A binder for this site must cover exposed tryptophan, methionine and leucine side chains while accommodating the charged residues among them. Burying the first kind is generally favorable, whereas burying the second costs hydration. The target is an HTH araC/xylS-type domain-containing protein from Actinomycetes. Nothing here is measured: structures and binding outcomes alike are a model's predictions.

Target sequence: MSGSPSGELDVRLLAAMDVLRDRAVPIPVLAATVGLSPQRLRALARDQVGMPLARWRVWAQLRRAADALQAGEPPAQAAVTAGFADQAHLTRRMRDMMGLTPAAVLPVLRDQPRRAT

Starting binder, 63 residues in three helices: MSLAERIKKRVKKYAKELKKKTERGKKAAEALEKALEKAPDDNESLADLIFTTPDVLSKPYPS

Predicted structure:
């Protein structure tokens, strides 16, 4: 039983989420970094949060893209910075996950000099 | 539909889906619903919420 303040999240899942915040790594690399098989890491995300690990990964990428857009990168650059194949890939994922597009959110992001977490 | 309305709709959809998954997911969904309720109803605040939703879902639930 974990002694974590969160009470229910495995510390290795939390560590994986921290890695994803910094960089877009493939799931097998992510799992190895935290000492798990990919199958076990996927199970942790599903069982503890109820959201697939792949979705967590895309969400982290979208957050990273938003940071890049806020920093002044054009959408095509922000997509690459965040680990998407191209701008179209970023747009499709953002629409699927959030119901937004980079074009719609860009004015909101650039009117904020800094975004709180 | 405004940006804020799109975000609220999507956040509510995620909360509904998580309530059906696991006991931990129910608590995560409640935390997300509370975060939505407390967020100012403007584009900036709601954009911040949806991009940081993973942080809300991973926080400890109230004891």
């Amino acid at each position: 039983m974990s002694g974590s303040p969160s009470g229910e999240l495995d510390v290795r899942l939390l560590a994986a989420m921290d890695v994803l915040r910094d960089r877009a790594v493939p799931i097998p690399v992510l799992a190895a970094t935290v000492g798990l098989s990919p199958q076990r890491l996927r199970a942790l995300a599903r069982d503890q949060v109820g959201m697939p690990l792949a979705r967590w990964r895309v969400w982290a990428q979208l957050r990273r893209a938003a940071d890049a857009l806020q920093a002044g990168e054009p959408p095509a650059q922000a997509a690459v910075t965040a680990g998407f194949a191209d701008q179209a890939h970023l747009t499709r994922r953002m629409r699927d996950m959030m119901g937004l597009t980079p074009a719609a959110v860009l004015p909101v992001l650039r009117d904020q000099p800094r975004r709180a977490t | 539909m405004s940006l804020a309305e799109r975000i609220k709709k999507r956040v509510k959809k995620y909360a509904k889906e998580l309530k059906k998954k696991t006991e931990r997911g129910k608590k995560a969904a409640e935390a997300l619903e509370k975060a939505l309720e407390k967020a100012p109803d403007d584009n900036e605040s709601l954009a911040d919420l949806i991009f940081t939703t993973p942080d809300v879902l991973s926080k400890p639930y109230p004891s």

The binder's first helix runs from target L100 to G50, while its third crosses target W59. Each variant is made from, and compared with, the current lead, initially this starting design. Changes always name binder residues.

The variant L3K+E23P+D48N+P54V is predicted to bind better and becomes the current lead. In a shifted pose, binder V54 reaches target W59, L62, R63 and M98, where proline met W56 and W59. Binder K3 gives up target V108 but hydrogen-bonds to the A104 backbone, binder P23 picks up target G7, and position 48 still has no steady partner. Fuller nonpolar packing may contribute, though no change is tested alone.

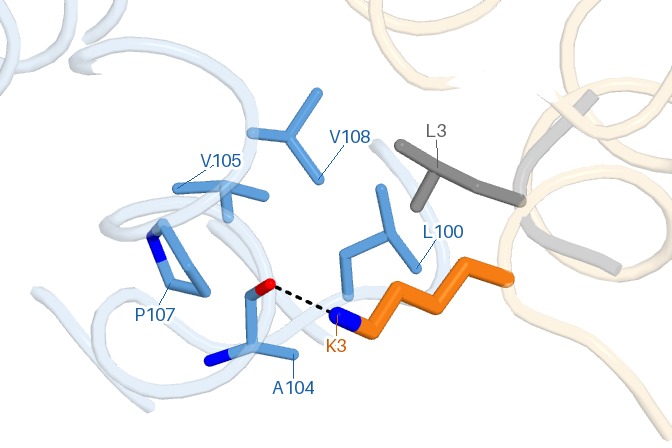
L3K, with the old side chain gray, the new one orange, and target residues including L100, A104 and V108 blue. Here and below, any dashes link polar atoms that lie close in one sampled model; the discussion ignores those that don't recur across predictions.

R10K+Y14R gives a large predicted loss. Lysine at binder position 10 lacks arginine's hydrogen bonds to the target backbone at R95 and D96. Arginine at 14 loses tyrosine's contact with target W59 and sits near target R55, where like charges probably repel.

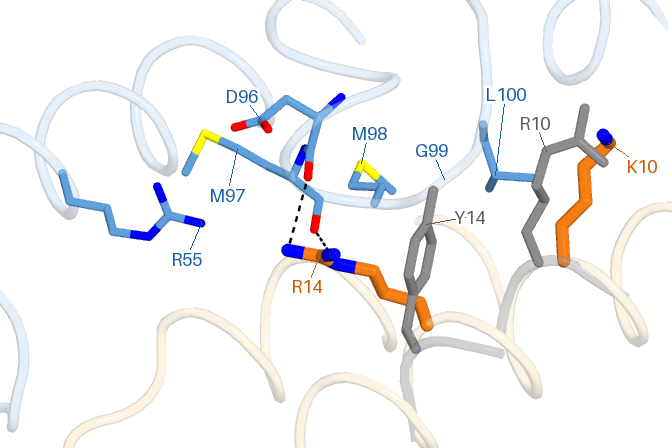
R10K+Y14R near target R55 and D96 through L100, with the old binder laid onto the new pose.

With Y14D+K59G, predicted affinity is higher, and both changes carry forward. Tyrosine lay against target W59 and M97; binder D14 instead forms a salt bridge with target R55, hydrogen-bonds to W59 and touches M51. Binder K59 held a positive charge near target R63, whereas glycine hydrogen-bonds to that arginine through its backbone. Both changes plausibly suit the target's positive charges, one supplying a partner and the other removing a repulsion.

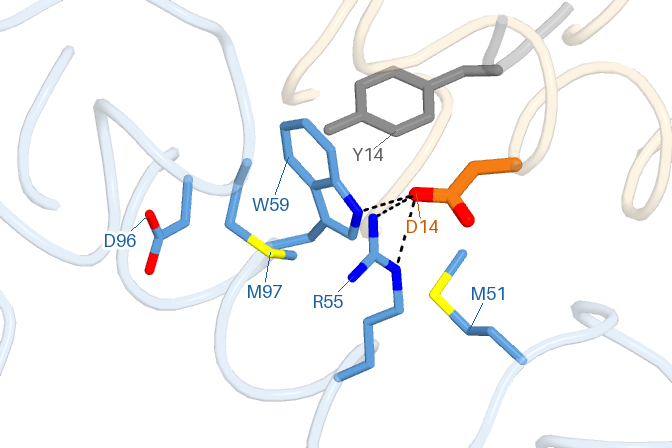
Y14D among target M51, R55, W59 and M97.

D14G+T22I+L57M+P60A is expected to hurt greatly. Glycine at binder position 14 forfeits the salt bridge and hydrogen bond, a likely cost, and alanine at 60 loses proline's contact with target M17. Binder I22 trades target G7 and L9 for V49, while binder M57 stays against target W59.

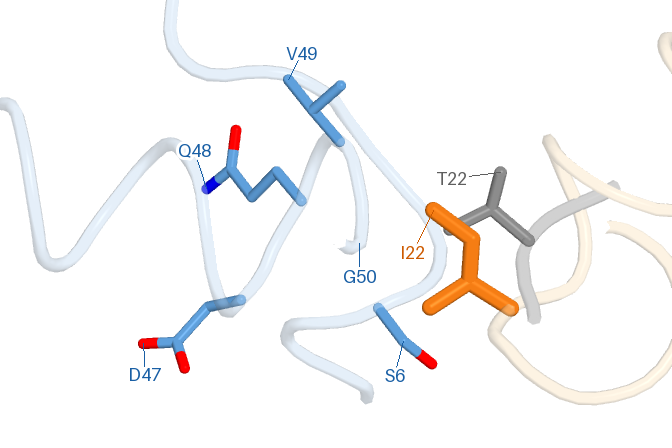
T22I near target D47, Q48 and V49, with the old binder laid onto the new pose.

I7V+D14R+E44I+A47V underperforms in silico. The pose shifts, and binder R14 bonds to the backbone of target D96 and M97, apparently a poor exchange for the salt bridge to target R55. Binder positions 7 and 44 keep their partners, while 47 moves from target Q112 to V105 and V108.

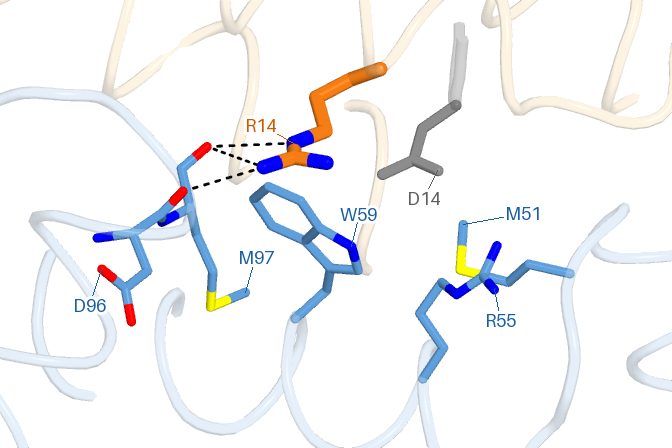
D14R among target R55, W59, D96 and M97.

For L46A+Y61V, predicted affinity is much lower. Binder position 46 only grazes target V108 with either side chain. Binder Y61, however, rests against target L9 and M17, and valine finds no lasting contact, suggesting that this patch needs the ring's reach.

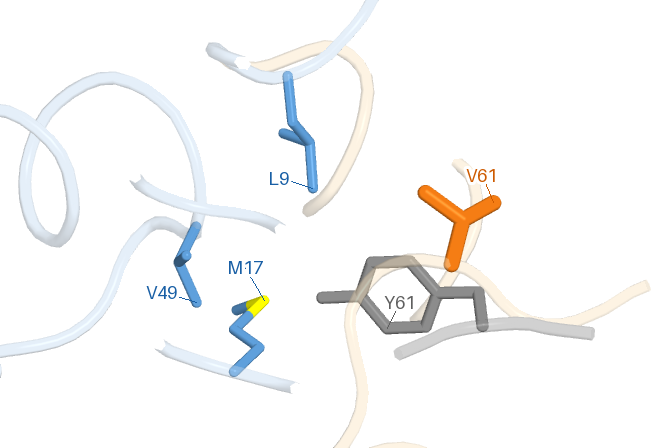
Y61V beside target L9, M17 and V49.

R10N+K21G+T22S+A47S is predicted to bind worse. Binder N10 no longer reaches target M97, and binder G21 merely brushes target D47, Q48 and G50, where lysine was seated. Arginine and lysine offer long hydrocarbon stems as well as charge, and their loss may outweigh a new backbone hydrogen bond from binder S22 to target Q48. Binder S47 retains target Q112.

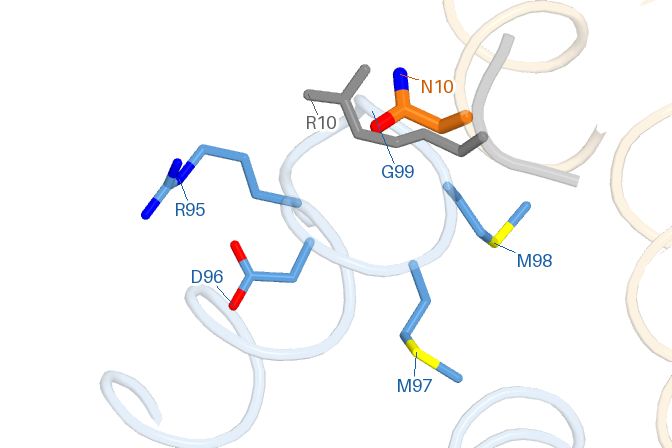
R10N alongside target R95 through G99.

P23L+D55E leaves predicted affinity about level, and the current lead stays. Binder L23 meets target G7 through a backbone hydrogen bond in place of proline's packing. Binder E55 keeps the salt bridge to target R115 but now only leans against R63. These exchanges may cancel, or each may matter little.

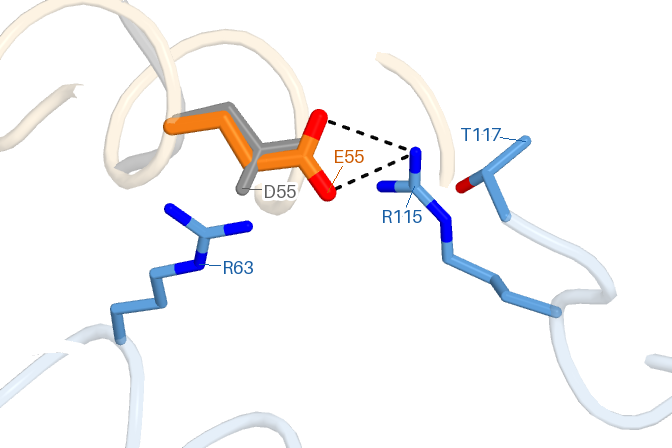
D55E with target R63, R115 and T117.

R10A+L18V+N43Q+L57N brings a large predicted loss. The variant cannot be placed reliably, so its contacts are unknown. In the current lead, binder R10 lies along target M97 through G99, binder L18 meets target V49, and binder L57 covers target W59. Shorter or more polar replacements would plausibly cover these surfaces less well.

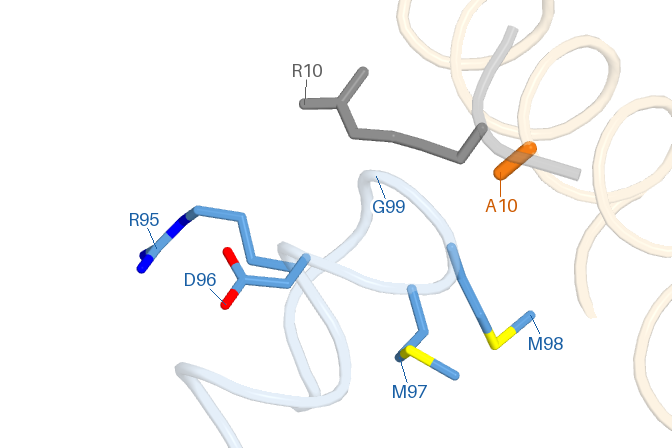
R10A near target R95 through G99, with the variant laid onto the current lead's pose.

G59T+P60I is predicted to bind far worse, and its pose is uncertain. In the current lead, the backbone of binder G59 bonds to target R63, and binder P60 touches target M17. Glycine permits unusual backbone angles and proline restricts them, so the pair may set a loop shape that branched residues cannot reproduce.

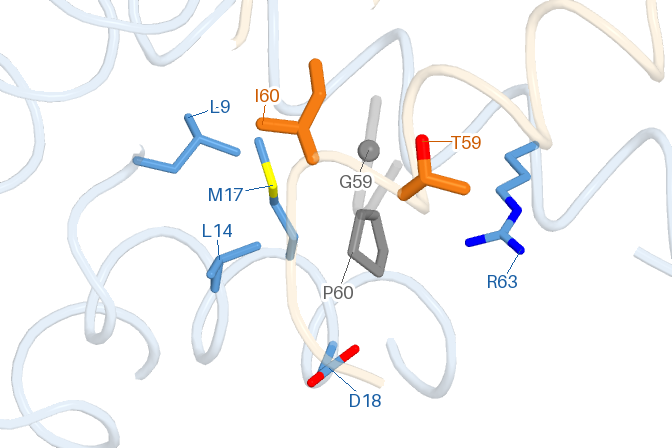
G59T+P60I near target L14, M17 and R63, with the variant laid onto the current lead's pose.

L18Q+T22K+E44Q+P60R underperforms by a wide margin in silico. No dependable structure explains why. The changes do put polar or charged groups where binder L18, T22 and P60 met nonpolar target V49, L9 and M17, respectively.

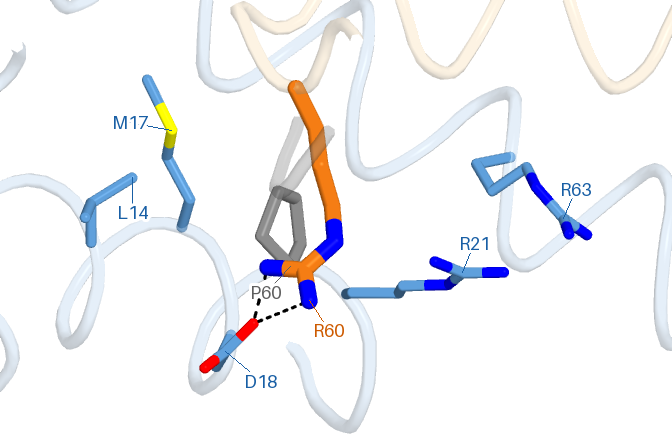
P60R with target M17, D18, R21 and R63.

R6Q+I7L+V11I+L57Y is expected to hurt badly. Binder Q6 scarcely reaches target G99 and L100, which arginine lay against, and binder I11 loses target W59. Binder L7 adds target M98 and binder Y57 adds target M51, but binder D14 loses that same M51. The extra bulk may unsettle the first helix's fit.

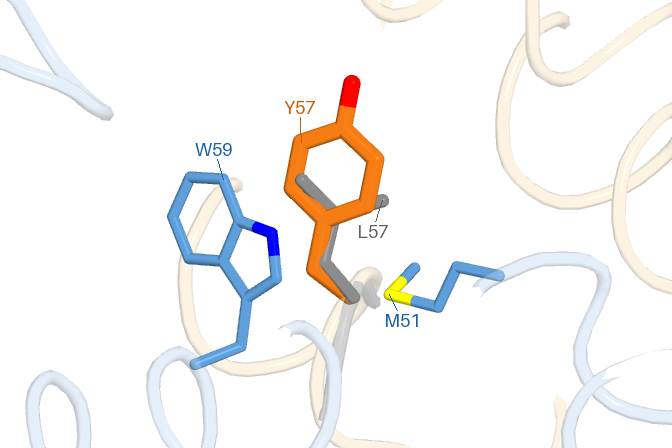
L57Y beside target M51 and W59.

With K21M+A47P+V54L+L57I, predicted affinity is far lower. Binder positions 54 and 57 keep their partners, so their contacts explain little. Binder M21 loses target D47 and Q48, and position 47 moves from target Q112 to V108. Proline there lacks a backbone amide hydrogen and may distort the binder's third helix.

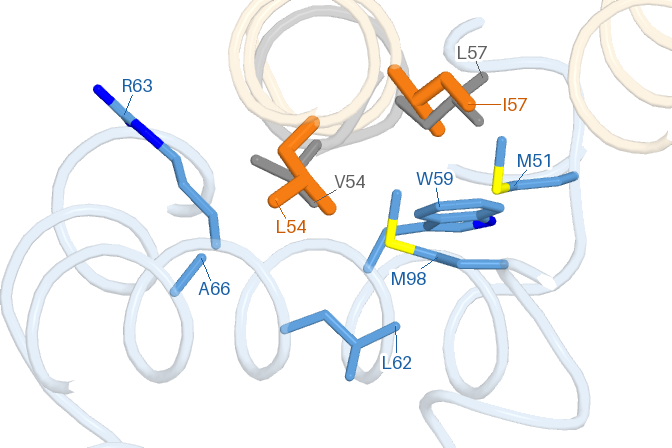
V54L+L57I among target W59, L62, R63 and M98.

F51I+L57Y produces a steep predicted loss. The ring of binder F51 spans target A66, Q70, L109 and R115, of which isoleucine retains only L109, probably leaving the space underfilled. Binder Y57 again adds target M51 to W59, and may share responsibility for the result.

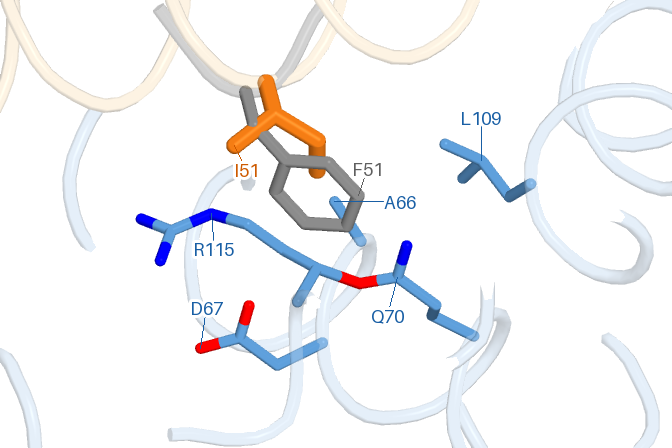
F51I among target A66, Q70, L109 and R115.

T22I+A47E is predicted to bind much worse. Binder I22 exchanges target G7 for V49, while binder L18 loses that valine, hinting at crowding. Binder E47 leaves target Q112 to hydrogen-bond with Q70 and lie against L109. That bond may not repay the cost of partly burying a charge.

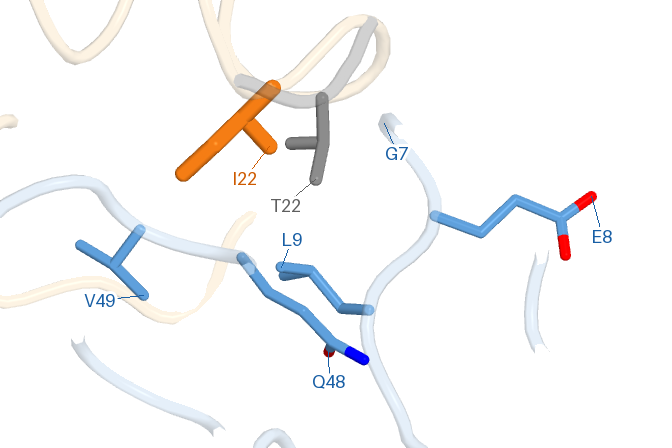
T22I near target G7, L9, Q48 and V49.

L46A+A47Y+I50L+P60V strongly underperforms in silico and yields no trustworthy pose. In the current lead, the small binder A47 sits against target Q112, and binder I50 fits among target M98, V105 and L109. A bulky ring and altered branching could disrupt this fit, although the other changes may also matter.

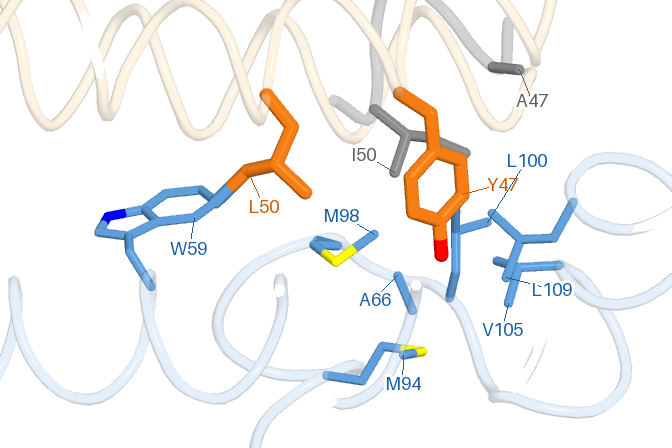
A47Y+I50L with target W59, M98, V105 and L109.

K3Y+A47D is expected to hurt severely, again without a reliable placement. Binder K3 had stretched across target L100, A104 and V108, where a rigid ring may fit poorly. Aspartate at binder position 47 adds charge at the interface and favors a helix less than alanine does.

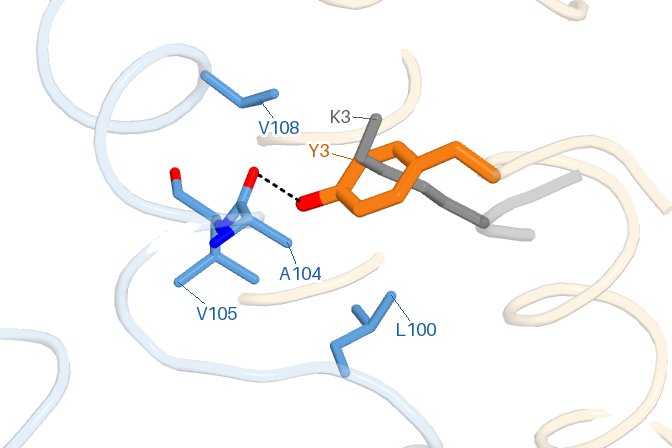
K3Y beside target L100, A104 and V108.

R10Q+L18P gives a large predicted loss. The pose shifts, and neither new residue holds a steady contact, whereas their predecessors met target M97 through G99 and V49. Proline may disturb the first helix, consistent with contacts also lost by binder R6, E17 and K21.

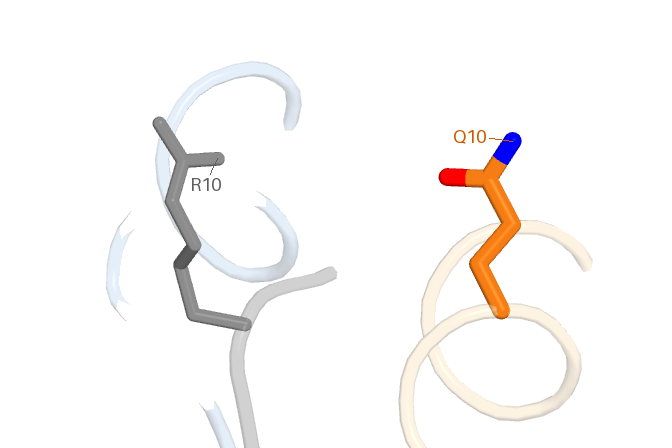
R10Q, with the old binder laid onto the new pose.

The best design overall carries L3K+Y14D+E23P+D48N+P54V+K59G. It is predicted to bind far better than the start, with a confidently modelled interface.

Final sequence: MSKAERIKKRVKKDAKELKKKTPRGKKAAEALEKALEKAPDDNESLANLIFTTVDVLSGPYPS

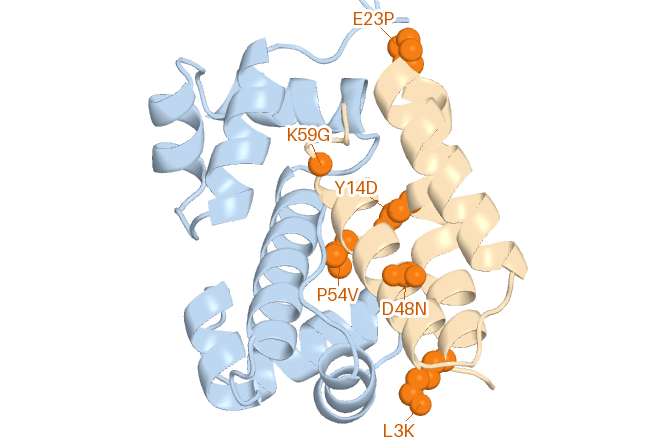
The final complex, with the target pale blue, the binder pale orange and side chains that differ from the start as orange spheres.

The predictions favor a binder that covers target W59 and M98 with well-fitted nonpolar groups and offers partners to the nearby arginines. On the binder, that means aliphatic I50, V54 and L57, flanked by aromatic F51 and Y61. It also means an acid at 14 for target R55, an acid at 55 for target R63 and R115, and a glycine-proline pair at 59 and 60. Long side chains at binder positions 10 and 21, with leucine at 18 and threonine at 22, appear to keep the first helix seated.

The predictions disfavor positive charge at binder positions 14 and 59, replacement of the small A47, shortened side chains at 10, 51 and 61, and proline within the contacting helices. Because every variant combines changes, these preferences are inferences, firmest where the contacts and several variants agree, as they do for an acid facing target R55.